# Reshaping a minibinder against a Fido domain protein

The surface this binder covers is built from helices and neighboring loops, with nonpolar patches lying among charged side chains. It belongs to a Fido domain-containing protein from Actinomycetota, and the binder is a 70-residue helical miniprotein. All structures and binding changes here are a computational model's predictions, not experimental observations.

Target sequence: MTATPIYYLTMADLRAIASDVVGEYIVRDPGLLASAVARPQTTVFGADAYSTEWDKAGALLHSNAKNHPLIDGNKRLAIAAGMIFLARNGIDIADLDEDLAYDMMIAVASSELDEVADIAEQLRKVLGHGSRGSST

Starting binder: QNLSYRELMYALAAETGASDEFLAQVDRRQEVLQGIAEHMQRKAEAEGLASPDDADDDDEAAQLRRRLRR

The predicted pose of the binder on its target:
């Protein structure tokens, strides 16, 4: 199917992203941070629980936004990590609609948008799929 | 201790010999990260919030403050 294996973010990636988008962040629960970073790799009976890059990004985003691994900045971490995950896996994020991204994060935080599949669909809309970029 | 995403990716690229195309992508991604973070902060300020995370923090911040008192 795909020739290129999926790149999964590491703990170092998440901490660096948090440093960028939050600044001096404080980890409330490092186990929750580790759990969030591992969630996209979850398998059930030998198959990925989250089958597309979009589902995997949604799971990563949801875990960071809802489980609160940081004292503050979990929404910023969640959207940034989701975007970097998609970008690392070949999806062009240059056309990100910042207003839609903000609204999505508010909806996730309030549980108005709470299913990974629905978050994944919203991520496609936030990126306005219609990439023109050929560079990778 | 708190490397930026760009610094971390450049350090890893130096260890692994990553291509110039990889590094150019890192720079583009940094721009996107900064854009969304700045946008979220501007939206929060326009709405009178102290940070973009405040929308869900009232209940969670209170719970967190109670836990931190221990």
């Amino acid at each position: 199917m795909t020739a290129t294996p999926i790149y999964y973010l590491t703990m170092a990636d998440l901490r660096a992203i948090a440093s960028d988008v939050v600044g001096e962040y404080i980890v409330r629960d490092p186990g929750l941070l580790a759990s969030a970073v591992a969630r996209p790799q979850t398998t059930v009976f030998g198959a990925d629980a989250y089958s597309t890059e979009w589902d995997k990004a949604g799971a990563l985003l949801h875990s960071n936004a809802k489980n609160h691994p940081l004292i503050d900045g979990n929404k910023r971490l969640a959207i940034a990590a989701g975007m970097i995950f998609l970008a690392r896996n070949g999806i062009d994020i240059a056309d990100l609609d910042e207003d839609l991204a903000y609204d999505m994060m508010i909806a996730v935080a309030s549980s108005e948008l709470d299913e990974v599949a629905d978050i994944a669909e919203q991520l496609r809309k936030v990126l306005g799929h219609g990439s023109r970029g050929s560079s990778t | 201790q708190n490397l930026s995403y760009r610094e971390l990716m450049y350090a890893l690229a130096a260890e692994t010999g990553a291509s110039d195309e990889f590094l150019a992508q890192v720079d583009r991604r940094q721009e996107v990260l900064q854009g969304i973070a700045e946008h979220m902060q501007r939206k929060a300020e326009a709405e009178g919030l102290a940070s973009p995370d405040d929308a869900d923090d009232d209940d969670e911040a209170a719970q967190l403050r109670r836990r931190l008192r221990r």

Each variant is made from, and compared with, the baseline: the best design up to that point. Changes are always in the binder and carry forward only where stated.

## 1. Q25L+I36Y+H39K

Q: In helix 2, Gln25 has no steady partner, Ile36 rests on target Glu98 and Ala101, and His39 hydrogen-bonds to target Asp99. What does Q25L+I36Y+H39K do?

A: The variant is predicted to bind worse and cannot be placed reliably. Crowding at position 36 or a lost hydrogen bond could be responsible.

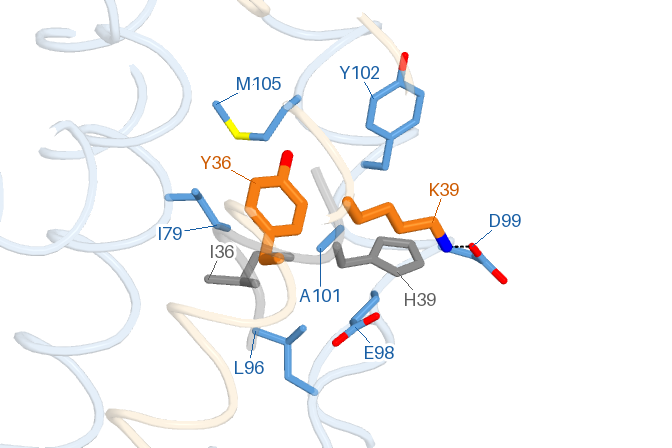
I36Y and H39K near target Glu98, Asp99 and Ala101, with old side chains gray, new ones orange and target residues blue. In every panel, a dashed line is a polar contact in that particular model; a bond that most other predictions lack is treated as absent in the text.

## 2. Y5R

Q: Tyr5, in helix 1, lies against target Ala16 and Ile84. How does Y5R fare?

A: The calculation disfavors it and leaves its position uncertain. A charged side chain probably covers this nonpolar patch less well than a ring.

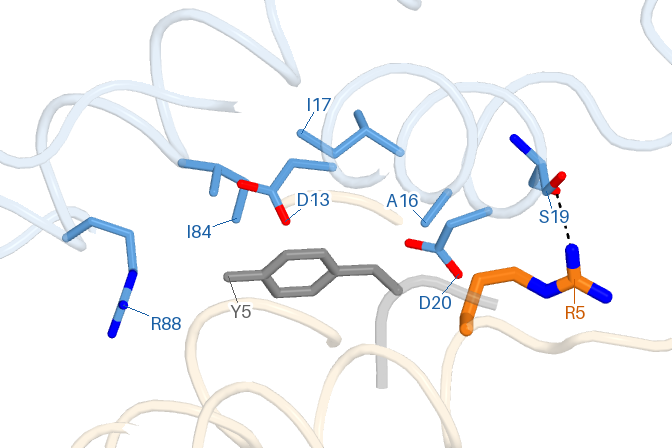
Y5R beside target Ala16, Asp20 and Ile84.

## 3. D54M

Q: Loop residue Asp54 makes no lasting target contact. Does D54M matter?

A: Predicted binding is about the same. Methionine only grazes target Lys75, so it likely buries little new surface.

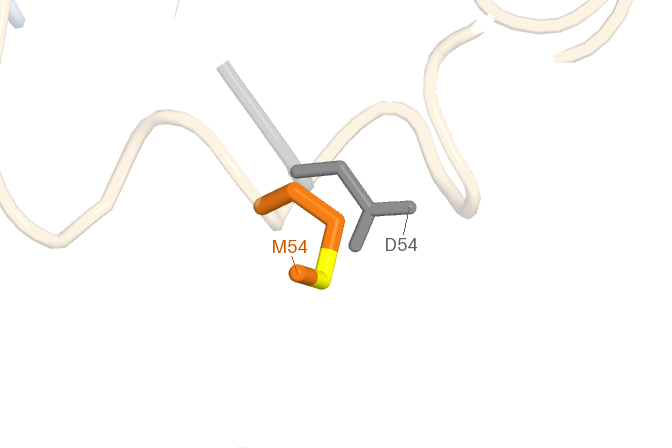
D54M, with no target residue close enough to draw.

## 4. I36E+K43Y+L64I

Q: Ile36 touches target Glu98, Lys43 forms a salt bridge with target Asp99, and Leu64 in helix 3 lacks a steady partner. What follows from I36E+K43Y+L64I?

A: It is predicted to bind far worse, with no dependable structure. Adding negative charge and removing positive charge beside an acidic patch may explain this.

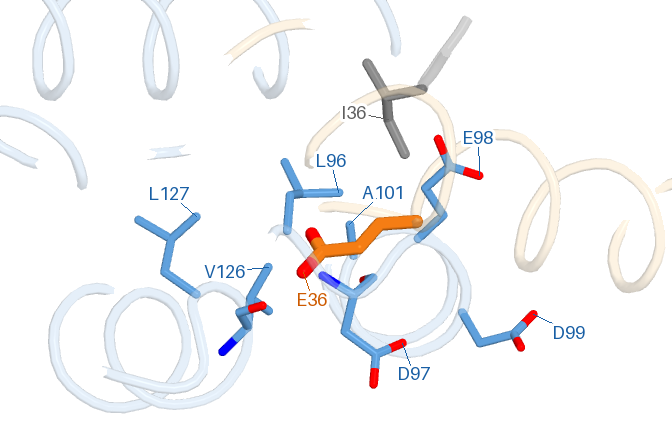
I36E, overlaid on the earlier pose, near target Leu96, Glu98 and Asp99.

## 5. R28Y

Q: Binder Arg28, in helix 2, pairs with target Asp92. What happens with R28Y?

A: The calculation is roughly indifferent. Tyrosine meets target Ile93 and Ala94 and hydrogen-bonds to the latter's backbone, perhaps offsetting the lost salt bridge.

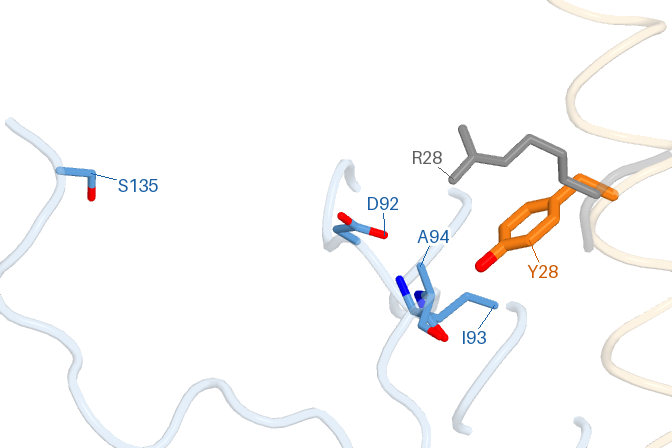
R28Y near target Asp92, Ile93 and Ala94.

## 6. S4L+Y5N+D53M

Q: Ser4 brushes target Ala16, Tyr5 covers it, and loop residue Asp53 bonds to target Arg76 and the backbone of Gly73 and Lys75. What about S4L+Y5N+D53M?

A: These changes are predicted to diminish binding, and no clear pose emerges. Losing the ring or the aspartate's polar bonds could each contribute.

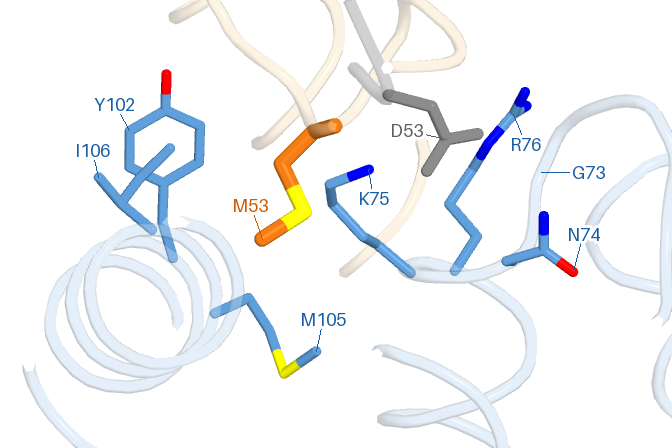
D53M beside target Gly73, Lys75 and Arg76.

## 7. R28S+A37Y

Q: Along helix 2, binder Arg28 pairs with target Asp92, and Ala37 sits against target Val21. How does R28S+A37Y compare?

A: It is strongly disfavored by the calculation, and its placement is unresolved. Since R28Y gives up the same salt bridge harmlessly, bulk at position 37 is the likelier, though unproven, cause.

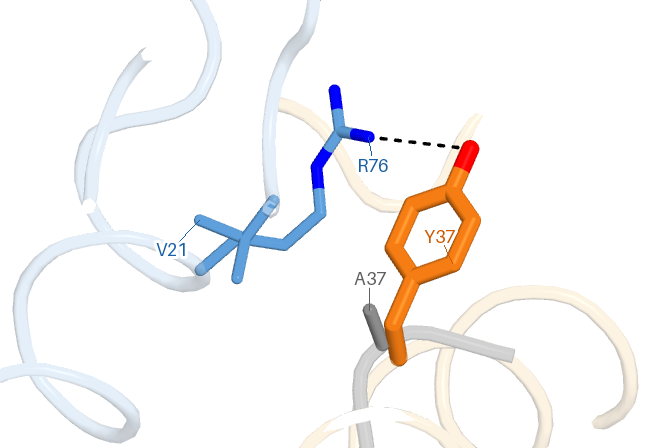
A37Y with target Val21 and Arg76.

## 8. H39Q+P52Q

Q: His39 contacts target Glu98 and Asp99, while loop residue Pro52 leans on target Arg76. What comes of H39Q+P52Q?

A: The pair is predicted to bind worse. No trustworthy structure shows why, though removing proline may loosen the loop.

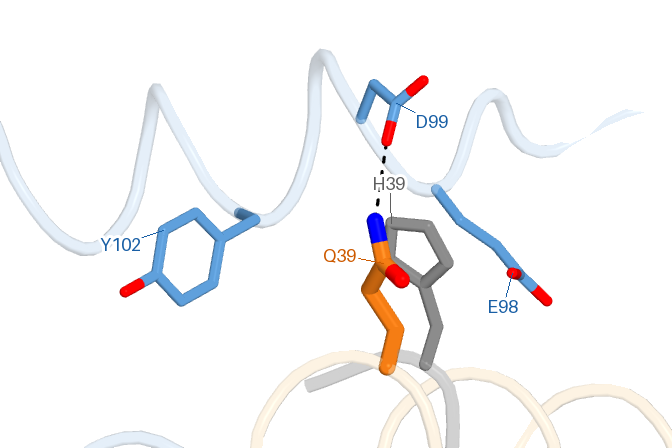
H39Q near target Glu98, Asp99 and Tyr102.

## 9. Y5M+P52D

Q: Y5M+P52D replaces the ring on target Ala16 and Ile84 and the proline on target Arg76. What is the effect?

A: The calculation disfavors it without settling on a pose. Any attraction between aspartate and arginine apparently fails to make up for the two lost rings.

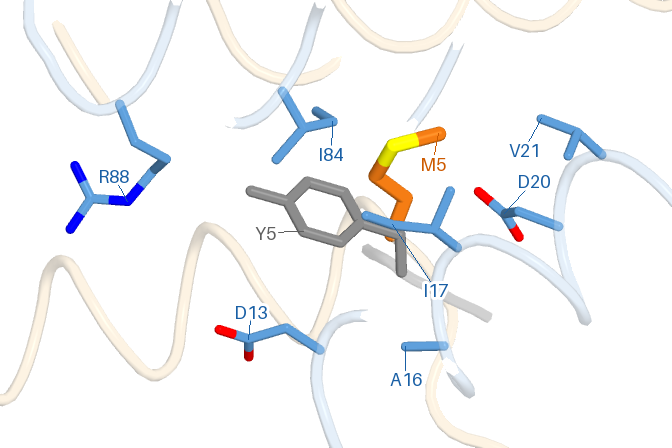
Y5M near target Ala16, Ile17 and Ile84.

## 10. R28H+R29Y+I36K

Q: Binder Arg28 pairs with target Asp92, Arg29 hydrogen-bonds to the backbone of target Ala87, and Ile36 touches target Ala101. What does R28H+R29Y+I36K bring?

A: It is predicted to diminish binding sharply, leaving the contacts uncertain. The lost arginine bond and a charge in a partly nonpolar site are both plausible causes.

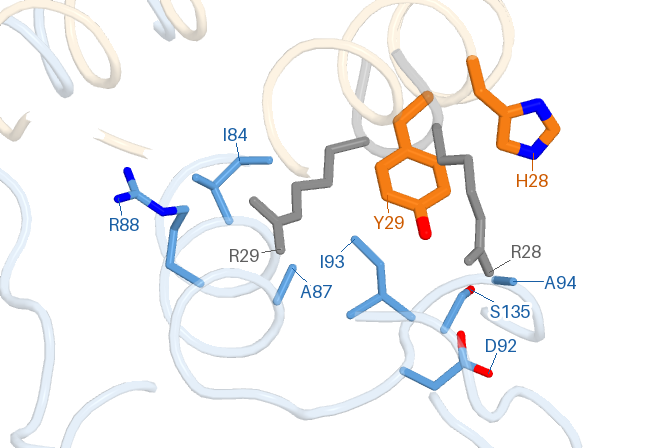
R29Y and R28H, overlaid on the earlier pose, near target Ala87, Arg88 and Asp92.

## 11. Y5W

Q: Tyr5 covers target Ala16 and Ile84, and its backbone bonds to target Asp20. How does Y5W do?

A: Predicted binding hardly moves. Tryptophan keeps both nonpolar contacts and reaches target Ile17, suggesting that either aromatic side chain suits this patch.

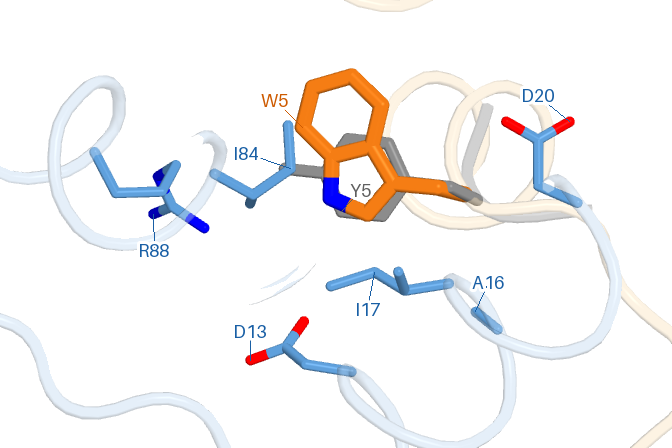
Y5W beside target Ala16, Ile17 and Ile84.

## 12. L12R

Q: Leu12, in helix 1, has no consistent target contact. What does L12R do?

A: It is predicted to boost binding and joins the baseline. Arginine forms a salt bridge with target Asp13 and hydrogen bonds with target Tyr7 and Thr10. These likely outweigh repulsion from nearby target Arg88.

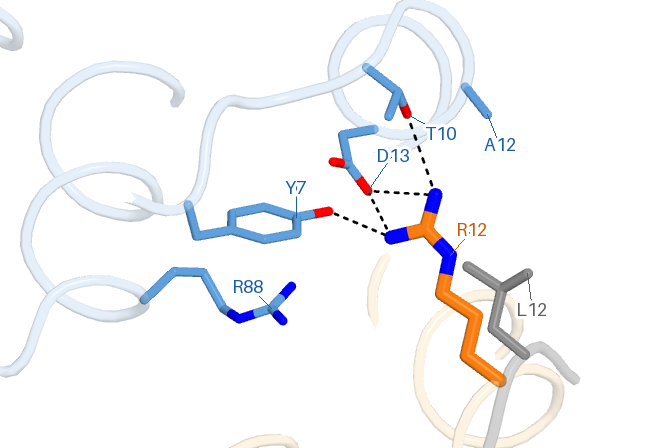
L12R with target Tyr7, Thr10, Asp13 and Arg88.

## 13. R29M+I36E+K43R

Q: In this baseline, Arg29 bonds to target Ala87, Ile36 nestles among target Ile79, Leu96, Glu98 and Ala101, and Lys43 pairs with target Asp99. What about R29M+I36E+K43R?

A: It is predicted to bind worse, although Arg43 bridges to both target Asp99 and Asp103. Met29 loses the hydrogen bond, and Glu36 lies against nonpolar target Ile79, Met83 and Leu96, probably a costly place for a charge.

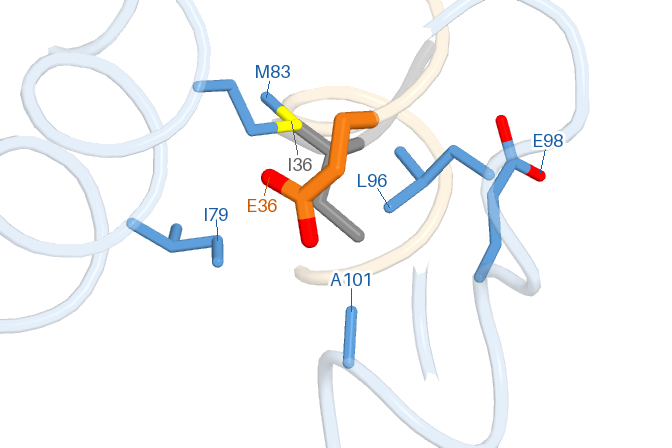
I36E among target Ile79, Met83 and Leu96.

## 14. S4T+R29I

Q: Ser4 skims target Ala16 and Asp20, while Arg29 lies along target Ile84 and bonds to Ala87. How does S4T+R29I fare?

A: The calculation disfavors it. Thr4 meets target Asp20, and Ile29 meets target Ala87 and Ile93. Isoleucine's side chain cannot donate arginine's hydrogen bond, a possible cause that is not tested alone.

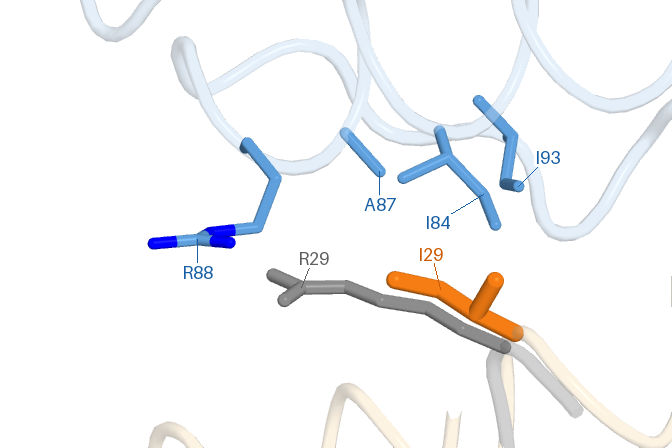
R29I near target Ile84, Ala87 and Ile93.

## 15. R12N+R42K

Q: Arg12 engages target Tyr7, Thr10 and Asp13, whereas Arg42 in helix 2 has no steady partner. What follows from R12N+R42K?

A: The changes are predicted to diminish binding. Neither new residue holds a target contact, and asparagine, shorter and uncharged, presumably cannot sustain arginine's network.

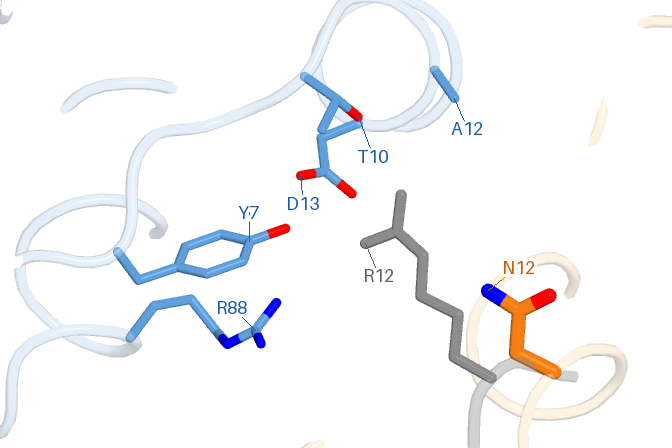
R12N with target Tyr7, Thr10 and Asp13.

## 16. D57P+E60P

Q: Loop residue Asp57 lightly touches target His68 and Ala109, and Glu60 in helix 3 makes no stable contact. What happens with D57P+E60P?

A: The variant is predicted to bind far better and becomes the baseline. Pro60 settles against target Arg28, His68 and Ile71, while Pro57 only grazes target Ala109. The prolines may stiffen this acidic stretch while adding nonpolar contact, though their shares cannot be separated.

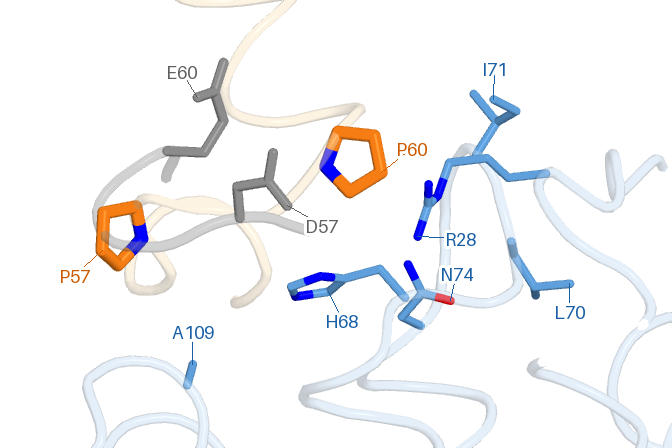
E60P and D57P near target Arg28, His68, Ile71 and Ala109, with the old binder overlaid on the new pose.

## 17. A61E

Q: Ala61, in helix 3, shares a backbone hydrogen bond with target Ile71 and touches target Asp72. How does A61E compare?

A: The calculation strongly disfavors it. Both contacts disappear, probably because glutamate is too large for the spot and is repelled by the aspartate.

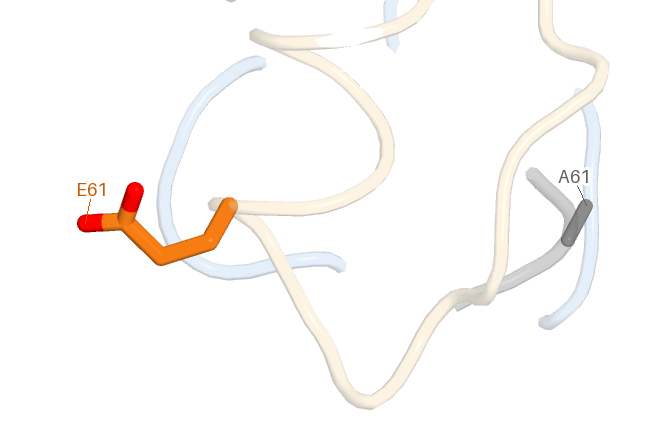
A61E, with the old binder overlaid on the new pose and no target residue close enough to draw.

## 18. V32I+Q34L+E47S

Q: In helix 2, Val32 touches target Ile93 and Leu96, Gln34 bonds to the backbone of target Asp20, and Glu47 bonds to target Tyr102. What does V32I+Q34L+E47S do?

A: It is favored by the calculation, and all three changes enter the baseline. Ile32 rests on target Ile93, Leu34 lies against target Asp20, and Ser47 scarcely reaches target Tyr102. Binder Leu33 gains contact with target Ile17. Better packing may offset the lost hydrogen bonds, but the contacts give no clear explanation.

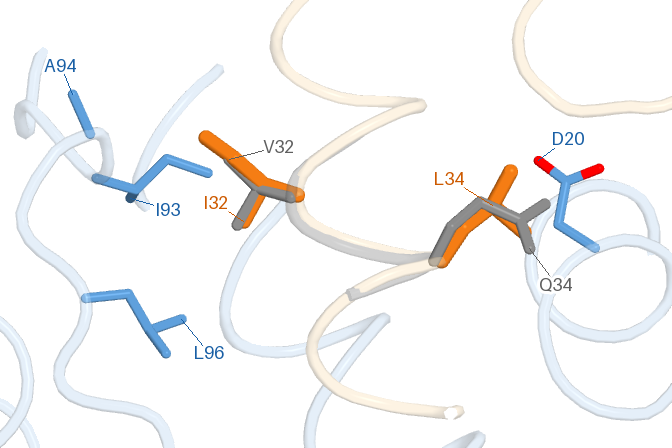
V32I and Q34L near target Asp20, Ile93 and Leu96.

## 19. D53L

Q: Asp53 now pairs with target Lys75 and bonds to the backbone of target Gly73 and Lys75, close to the like-charged target Asp72. What comes of D53L?

A: It is predicted to bind worse. Leucine finds no steady partner, suggesting that aspartate's polar bonds are worth more than relief from repulsion.

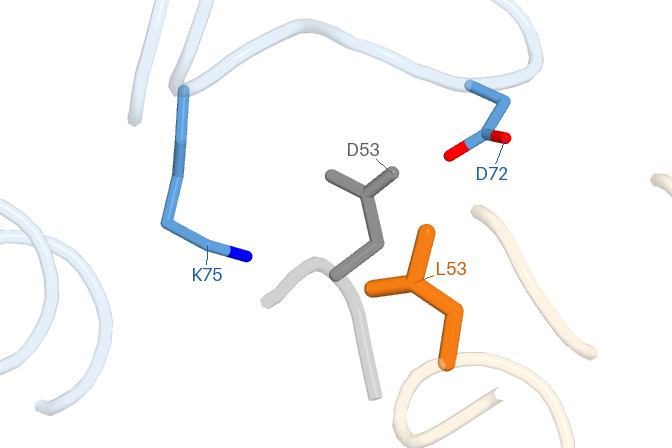
D53L near target Asp72 and Lys75, with the old binder overlaid on the new pose.

## What the predictions favor

The best design is variant 18, which carries L12R+V32I+Q34L+E47S+D57P+E60P and is predicted to bind far better than the start.

Final binder: QNLSYRELMYARAAETGASDEFLAQVDRRQEILLGIAEHMQRKAEASGLASPDDADPDDPAAQLRRRLRR

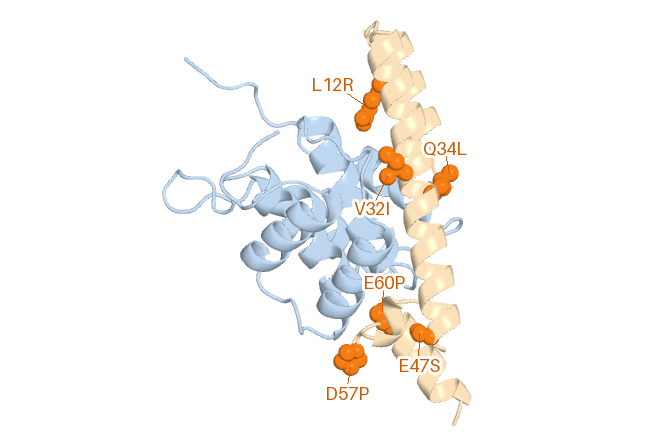
The final complex, with the target pale blue, the binder pale orange and side chains that differ from the start as orange spheres.

In helix 1, the predictions favor an aromatic residue at position 5, over target Ile84, and arginine at 12, reaching target Asp13. In helix 2, nonpolar residues at 32, 33, 34, 36 and 40 and a small one at 37 supply the packing. Around them, binder Arg29 bonds to the target backbone, and His39 and Lys43 engage target Asp99.

Further along, the favored design has aspartates at 53, 56 and 59 around target Lys75, prolines at 57 and 60, and alanine at 61, close against the target loop.

The predictions argue against arginine at binder position 5, leucine at 53 and especially glutamate at 61. Less certainly, because these changes come only in combinations, they also discourage replacing Arg29, His39 or Pro52, putting a charge at 36, or adding bulk at 36 or 37.